Engineer: What surface of the target does this binder cover?

Analyst: A largely helical, mostly nonpolar patch with a few polar side chains, on an SCP2 domain-containing protein from Deinococcus. The structures and the changes in binding are all computed, and none is confirmed by measurement.

Engineer: The target sequence, possibly one domain of the protein, is MEARKTATQFRGLLQRMLQLQTENSDGNNSQRSLLRAQAVVAFVHHEPELTLVLSGRGSSVEVNWELPPTPPDLIFELPTAEIAHRFWLGELNVMAAITSGQIRMRGNLLKAIALLPSAAGSQAAYRQAVLEESEPGEGAPLV

The starting design, a 64-residue minibinder, is SDEAFEKEMLREQFQVKDENQFELVDRLEKLIEEIEEEEDEEERQELMNQLTEVYNELQELQQQ

Computed backbone of the complex, before any changes:
């Protein structure tokens, strides 16, 4: 039934998630956590190929779509479209997925676990972005 | 150190409110240290299983 997303389509979805996260009233727990830790976290997707990098090393969270020359503090590898979708929806048990090898995490384990609980705002934003794809116009208040 | 700061963040993120949650967070922290020190792959995998169980229990308590 559903067509696989292209990298352009998936990037658009994640960009919308990030916009919604900024607008959320509880807002920015994950952004605040990244800034406090001055952490750089990468999410490497393979279906489609797309890399999202969030950097807390500046005065605000910087978004990039390719790995930096200096390795990120944490790298999550999400090998399939299904796993990536469940991850961003908050339907994947991330610790269990790392332990079982469904996803790969590289970097400091303590840092990863300290940052994971703050992801709730991102997951709510992702769910909203997905709903907007099903309901034309709601997520774009200006034409 | 970075480790002390990250442990502080961990405790803040779980919103620890009672003795049971404190004990679980302390166990989580100890398991992380043991995993980092363990050289045997089979033992490290078992520790990772335990870490996942403790983490999931903490998350369930946060949702109650």
């Amino acid at each position: 039934m559903e067509a696989r997303k292209t990298a352009t389509q998936f990037r658009g979805l994640l960009q919308r998630m990030l916009q919604l996260q900024t607008e959320n009233s509880d807002g920015n727990n994950s952004q605040r956590s990244l800034l406090r830790a001055q952490a750089v976290v990468a999410f490497v997707h393979h279906e489609p190929e797309l890399t999202l990098v969030l950097s807390g090393r500046g005065s605000s969270v910087e978004v990039n779509w390719e790995l930096p020359p200096t390795p990120p503090d944490l790298i999550f590898e999400l090998p399939t479209a299904e796993i990536a979708h469940r991850f961003w929806l908050g339907e994947l048990n991330v610790m269990a997925a790392i332990t079982s090898g469904q996803i790969r995490m590289r970097g400091n384990l303590l840092k990863a676990i300290a940052l994971l609980p703050s992801a709730a705002g991102s997951q709510a934003a992702y769910r909203q972005a997905v709903l907007e794809e099903s309901e034309p116009g709601e997520g774009a208040p200006l034409v | 150190s970075d480790e002390a700061f990250e442990k502080e963040m961990l405790r803040e993120q779980f919103q620890v409110k009672d003795e049971n949650q404190f004990e679980l967070v302390d166990r989580l922290e100890k398991l992380i240290e043991e995993i980092e020190e363990e050289e045997d792959e089979e033992e490290r995998q078992e520790l990772m299983n335990q870490l996942t169980e403790v983490y999931n229990e903490l998350q369930e308590l946060q949702q109650q």

How do they meet?

Analyst: The binder's first helix lies against target Ser33, Arg36, Ala37 and the stretch from Leu110 to Ser118. Its second meets Leu109, Leu110 and Ile113. Its third covers Met95, Ala96 and Leu116, and hydrogen bonds to Asn93 and Thr99.

Engineer: Each trial changes the current lead, beginning with this design. What is the impact of L51M on binding strength?

Analyst: Predicted strength is about the same, so the mutation is not kept. In the binder's third helix, methionine touches target Met95, Leu109 and Ile113 just as leucine does, a fair exchange of similarly sized nonpolar side chains. Binder Thr52 loses its hydrogen bond to the Met95 backbone, at no evident net cost.

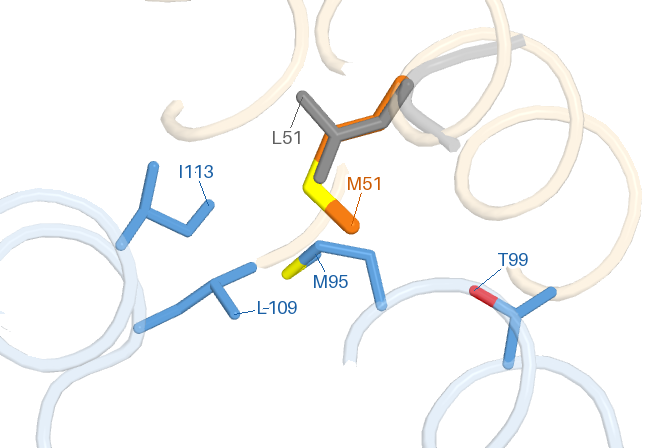
L51M beside target Met95, Thr99, Leu109 and Ile113, with the old side chain gray, the new one orange and target residues blue. Only one of the repeated predictions is pictured each time, with dashes for its possible hydrogen bonds; the text counts only contacts that most of the models share.

Engineer: Does M9F damage binding to the target?

Analyst: It doesn't; predicted binding improves, and this becomes the current lead. Met9, in the binder's first helix, touches target Ser33 and Ala37. Phenylalanine keeps both and adds Arg36, Ala114 and Leu115. Binder Gln13 and Phe14 also gain target Ala114 and Ile113 respectively, though binder Lys7 leaves Leu110. A broad ring probably covers the surface around these small alanines more fully.

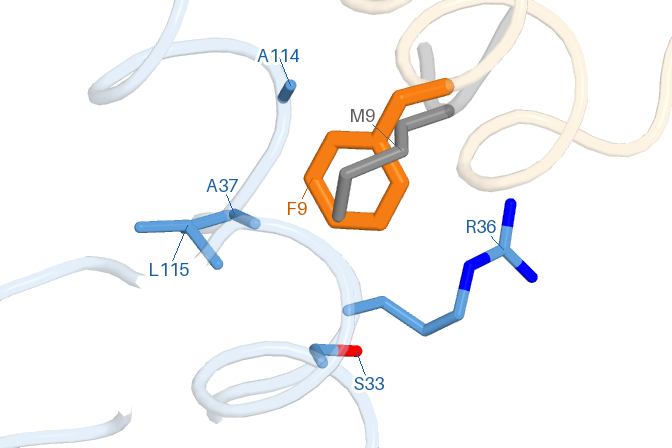
M9F with target Ser33, Arg36, Ala37, Ala114 and Leu115.

Engineer: Does I32F+I35V help or hurt?

Analyst: It hurts in the prediction, and neither mutation is kept. Both lie in the binder's second helix. Phe32 retains target Leu109 and Leu110 but gives up Ile113, while the shorter Val35 no longer reaches Leu109. Binder Met48 picks up Leu109, apparently without making up the difference. The cost could come from either mutation or both.

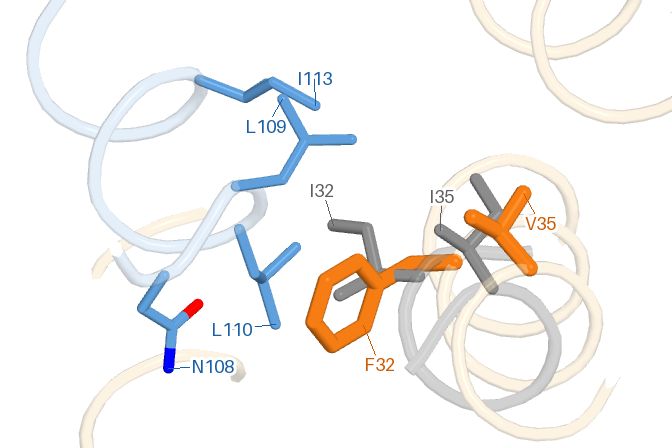
I32F+I35V with target Asn108, Leu109, Leu110 and Ile113.

Engineer: How does I32V alone affect binding strength?

Analyst: Predicted strength increases, making this the current lead. Valine keeps target Leu109 and Leu110 and loses Ile113, which binder Leu28 now touches. Binder Glu6 comes away from Leu110. Phe32 loses Ile113 too, so that loss cannot explain the opposite outcomes. Perhaps a smaller side chain lets the second helix settle more comfortably.

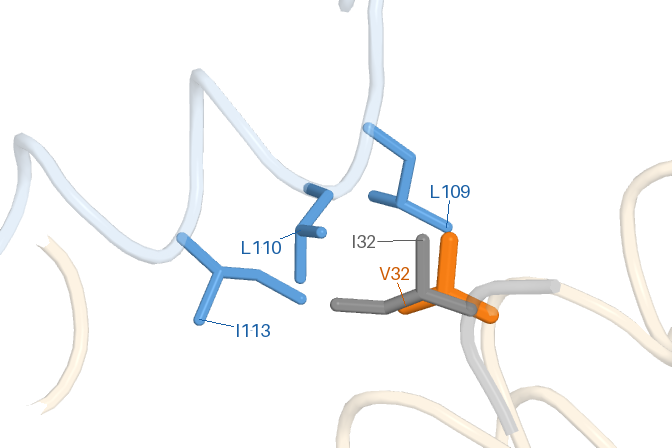
I32V with target Leu109, Leu110 and Ile113.

Engineer: Is Y55F harmful to binding?

Analyst: It isn't; predicted binding is stable, and the current lead stands. Removing the hydroxyl from this third-helix ring preserves contact with target Met95, Ile113 and Leu116 and adds Pro117, while binder Leu28 loses Ile113. The hydroxyl seems dispensable on this nonpolar surface.

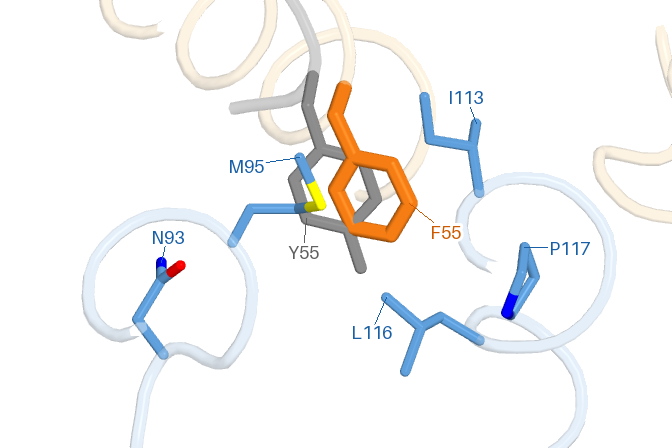
Y55F with target Asn93, Met95, Ile113, Leu116 and Pro117.

Engineer: Does R11K+Y55F help or hurt?

Analyst: Neither, by the prediction, so the pair is set aside. Binder position 11, in the first helix, stays positively charged and has no lasting hold on the target with either residue. Phe55 again adds target Pro117 while binder Leu28 loses Ile113, so the lysine appears to contribute little.

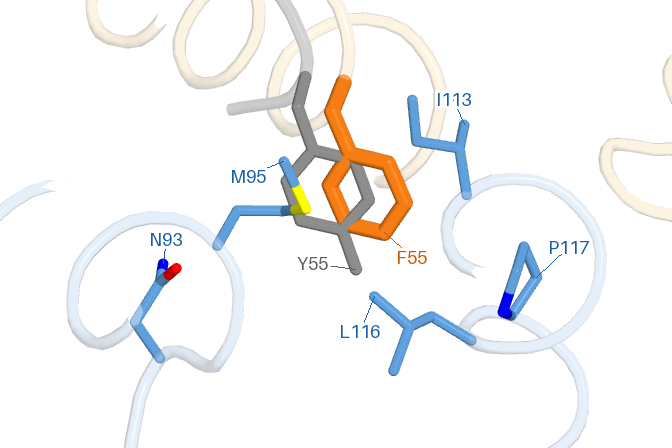
Y55F with target Asn93, Met95, Ile113, Leu116 and Pro117.

Engineer: What does M48S do to binding strength?

Analyst: Predicted strength decreases, and Met48 stays. Serine still touches target Thr99 from the binder's third helix, but binder Ile35 loses target Leu109. The long nonpolar methionine may support the neighboring packing in a way that a small polar residue cannot.

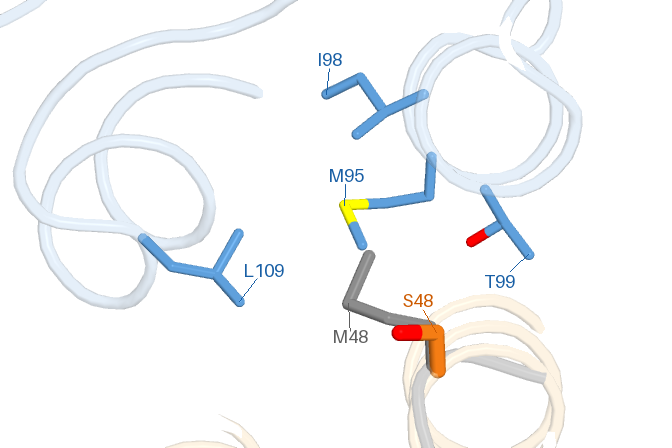
M48S with target Met95, Ile98, Thr99 and Leu109.

Engineer: Does Q13N+L51F damage binding?

Analyst: It does; predicted binding suffers badly, and the pair is dropped. In the current lead, binder Gln13 hydrogen bonds to target Ser33 and the Ala114 backbone, and binder Leu51 rests against Met95, Leu109 and Ile113. The mutant has no reliable placement on the target, so its contacts cannot be read. Asparagine may be too short or phenylalanine too bulky, but this trial cannot separate them.

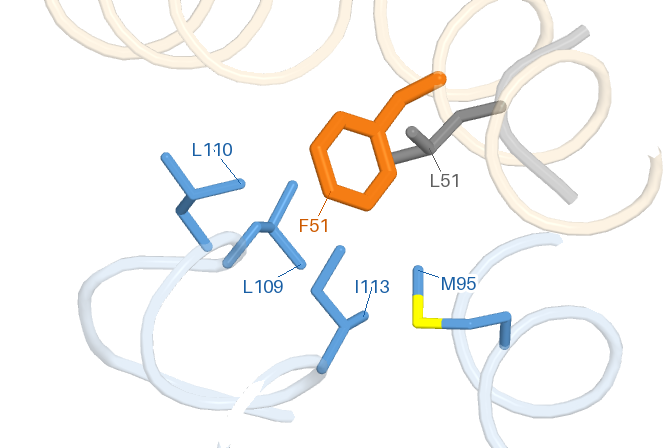
L51F with target Met95, Leu109, Leu110 and Ile113.

Engineer: Is F14V a help or a hindrance?

Analyst: A hindrance in the prediction, so Phe14 remains. Its ring extends from the binder's first helix to target Ile113 and Pro117, and valine holds neither. Binder Gln13 also loses its hydrogen bond to the Ala114 backbone, and binder Leu28 loses Ile113. Valine is nonpolar but probably lacks the reach.

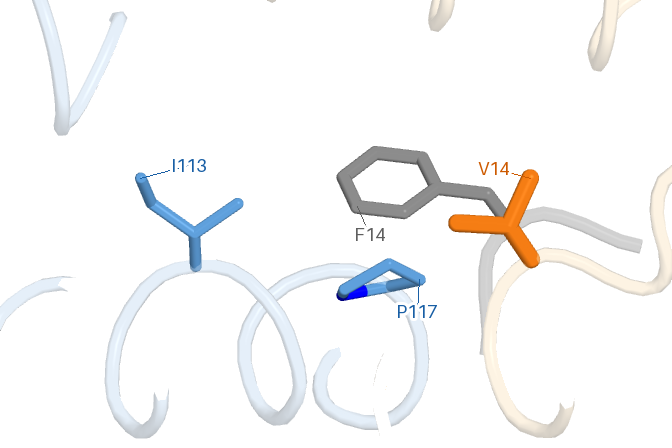
F14V with target Ile113 and Pro117.

Engineer: What impact does Q59M have?

Analyst: Predicted binding strengthens, and this is now the current lead. Gln59, late in the binder's third helix, makes no consistent contact, whereas methionine lies against target Pro117. A flexible nonpolar chain suits proline's hydrocarbon ring and likely extends the buried surface.

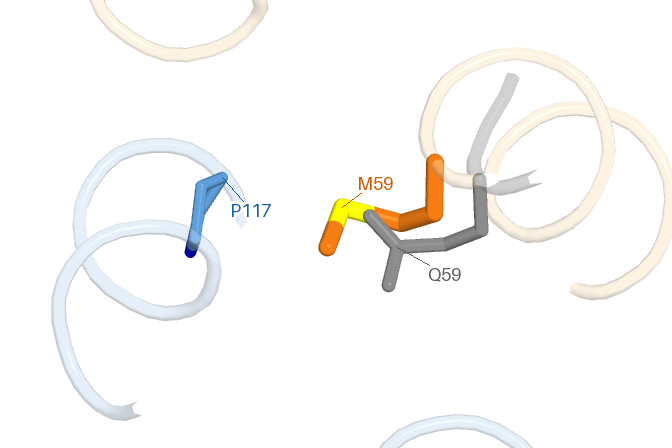
Q59M with target Pro117.

Engineer: Does L10R harm binding?

Analyst: It does; predicted binding falls sharply, and Leu10 stays. In the binder's first helix, leucine sits against target Ala114, while arginine only grazes Leu110. The interface rearranges: binder Phe5 loses Arg36 and Phe9 loses Ser33 and Ala114, as Phe14 gains Leu110 and Ala114 and Tyr55 gains Pro117. This nonpolar site probably cannot accommodate a long, charged side chain.

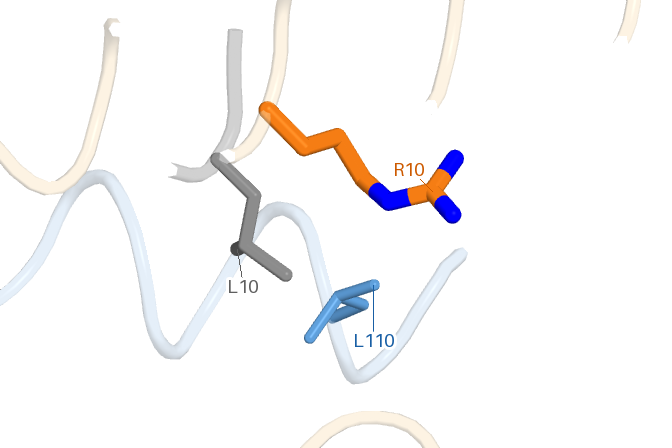
L10R with target Leu110, the old binder laid onto the new pose.

Engineer: Does E29Y+Y55F help or hurt?

Analyst: It helps in the prediction, and both mutations enter the current lead. Tyr29, in the binder's second helix, touches target Leu110 as glutamate does, but offers it a ring in place of an acidic side chain. Phe55 adds Pro117. Binder Glu6 regains Leu110 and Leu10 gains Ile113, while Phe5 loses Arg36 and Phe9 loses Ser33 and Leu115. Y55F alone is neutral on an earlier lead, which hints at Tyr29, but E29Y is not isolated and the two may cooperate.

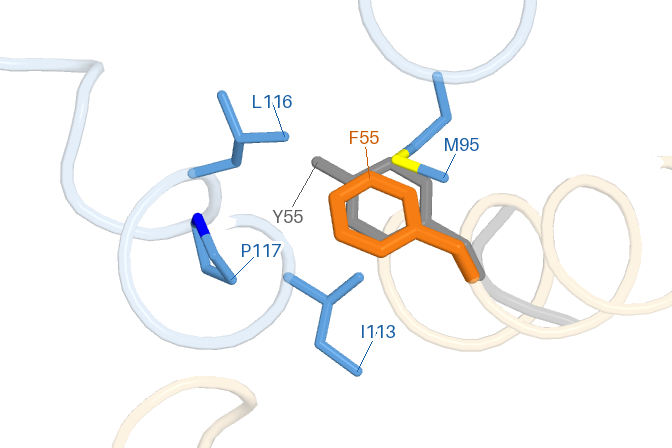
Y55F with target Met95, Ile113, Leu116 and Pro117.

Engineer: How does binding strength respond to E42K?

Analyst: Predicted strength is essentially unaffected, and the mutation is not kept. Position 42, in the binder's third helix, makes no stable target contact with either residue, which likely explains why reversing its charge matters so little.

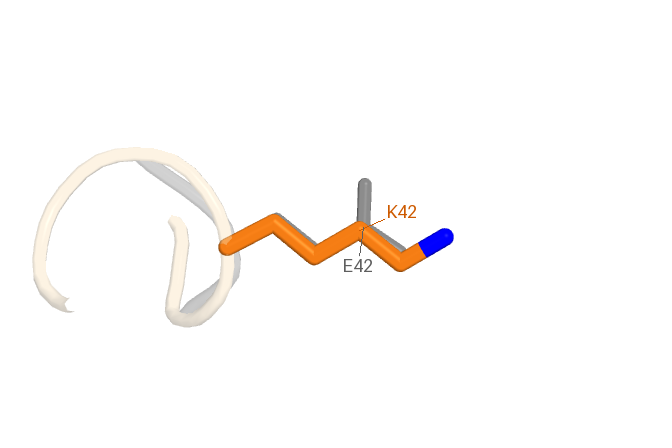
E42K, with no target residue close enough to be drawn.

Engineer: Is L10F+Q45E damaging?

Analyst: It is; predicted binding suffers greatly, and neither is kept. Phe10 touches the same target residues as leucine: Leu110, Ile113 and Ala114. In the binder's third helix, Glu45 loses glutamine's hydrogen bond to the Thr99 backbone, and binder Leu28 comes off Ile113. Glutamate lacks glutamine's amide donor, and the ring might crowd its site, but the trial does not apportion the loss.

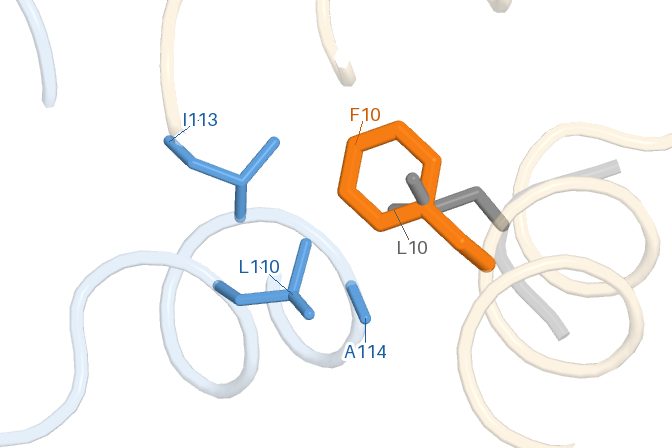
L10F with target Leu110, Ile113 and Ala114.

Engineer: Does E6D help or hurt?

Analyst: It is predicted to hurt, so Glu6 stays. Aspartate keeps the charge but loses this first-helix position's contact with target Leu110. Binder Phe5 gains Ala37, Leu110 and Lys111, while Phe9 loses Ala37 and Leu10 loses Leu110. Glutamate's extra methylene may supply the reach that keeps this helix seated.

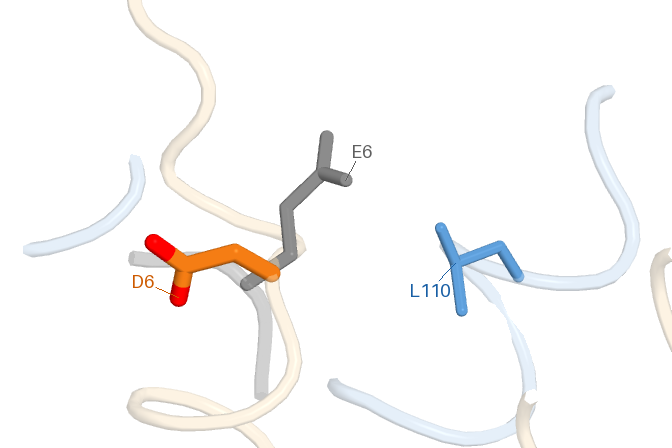
E6D with target Leu110.

Engineer: What is the effect of Y29D on binding strength?

Analyst: Predicted strength drops, and Tyr29 is retained. Aspartate only brushes target Leu110, and binder Leu28 loses Ile113. Both tyrosine and the original glutamate reach Leu110, so aspartate's shortness may matter as well as its poor chemical match to leucine.

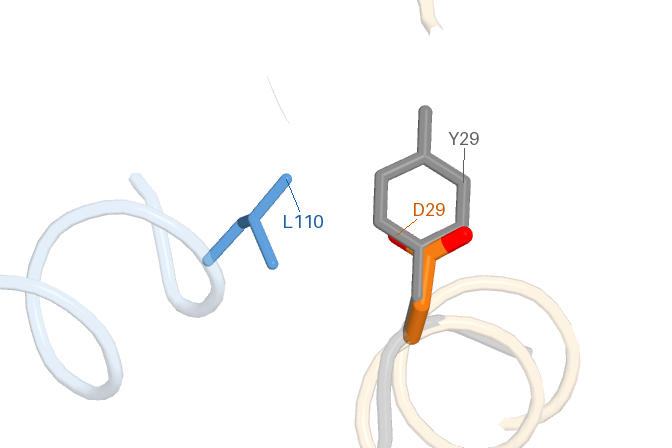
Y29D with target Leu110.

Engineer: Does F55E impair binding?

Analyst: It does, severely in the prediction, and Phe55 stays. The ring spans target Met95, Ile113, Leu116 and Pro117, of which glutamate keeps only Leu116. Binder Leu10 also loses Ile113. Since tyrosine and phenylalanine both serve here, the likely cost is trading broad aromatic coverage for a charge on a greasy surface.

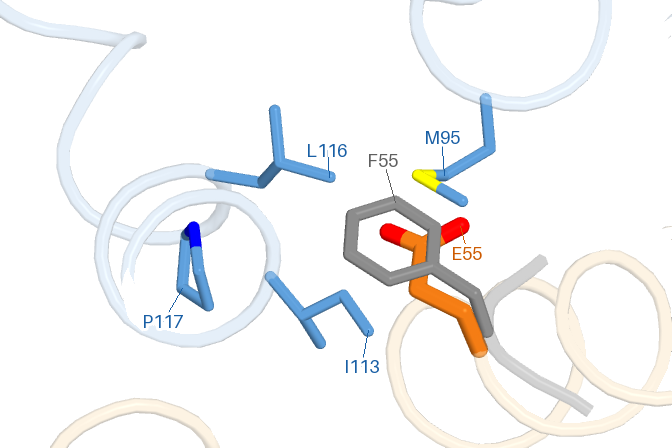
F55E with target Met95, Ile113, Leu116 and Pro117.

Engineer: Does L10K help or hurt?

Analyst: It hurts predicted binding a great deal and is discarded. Lysine gives up leucine's contacts with target Leu110, Ile113 and Ala114. Binder Glu6 loses Leu110 and Phe9 loses Ala37 and Ala114, though Phe14 gains Ala114. As with arginine, the charge probably resists burial and unsettles the first helix.

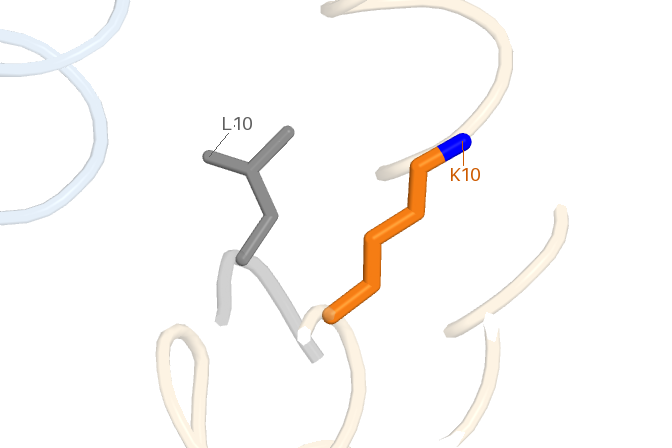
L10K, with the old binder laid onto the new pose and no target residue close enough to be drawn.

Engineer: What impact does R27K have on binding strength?

Analyst: Predicted strength is much the same, and the current lead is unchanged. The swap conserves a positive charge in the binder's second helix, where neither side chain consistently engages the target.

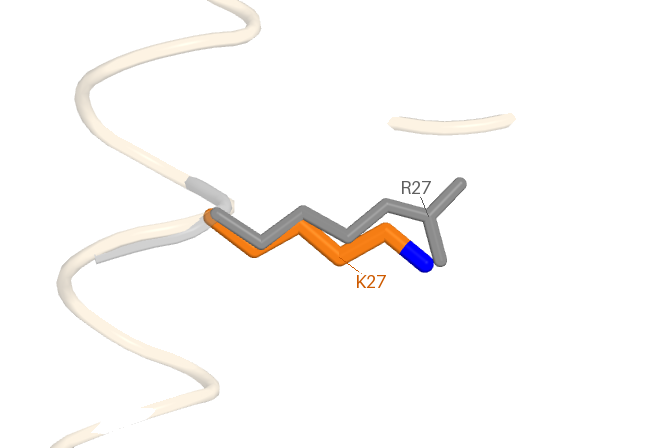
R27K, with no target residue close enough to be drawn.

Engineer: Which design comes out best overall?

Analyst: The one carrying M9F+E29Y+I32V+Y55F+Q59M. It is predicted to bind far better than the starting design, with a confidently modelled interface. Its sequence is SDEAFEKEFLREQFQVKDENQFELVDRLYKLVEEIEEEEDEEERQELMNQLTEVFNELMELQQQ

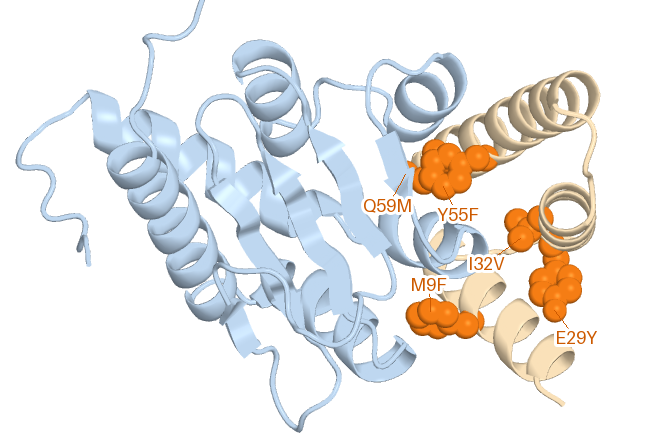
The whole final complex, with the target pale blue, the binder pale orange and side chains that differ from the start as orange spheres.

Engineer: So what does this target want from a binder?

Analyst: The predictions favor nonpolar coverage, sized to each site. On the binder, that means leucine at 10 against target Leu110, Ile113 and Ala114, and an aromatic ring at 55 across Met95, Ile113, Leu116 and Pro117. They favor phenylalanine at 9 by target Arg36, Ala37 and Ala114, and phenylalanine at 14 and methionine at 59 against Pro117. The binder's second helix covers target Leu109, Leu110 and Ile113 with Leu28, Tyr29, a compact Val32 and Ile35. Leucine or methionine serves at binder position 51, and methionine beats serine at 48.

The favored design also keeps polar links: binder Glu12 pairs with target Arg36, Gln13 bonds to Ser33 and the Ala114 backbone, Gln45 and Thr52 to Thr99, and Asn56 to Asn93. No trial isolates their individual worth.

The predictions argue most strongly against a positive charge at binder position 10, a negative one at 55, and the pairs Q13N+L51F and L10F+Q45E. They also disfavor I32F+I35V and the shorter side chains tried at 6, 14, 29 and 48. The swaps at 11, 27 and 42, which do not engage the target, make little predicted difference.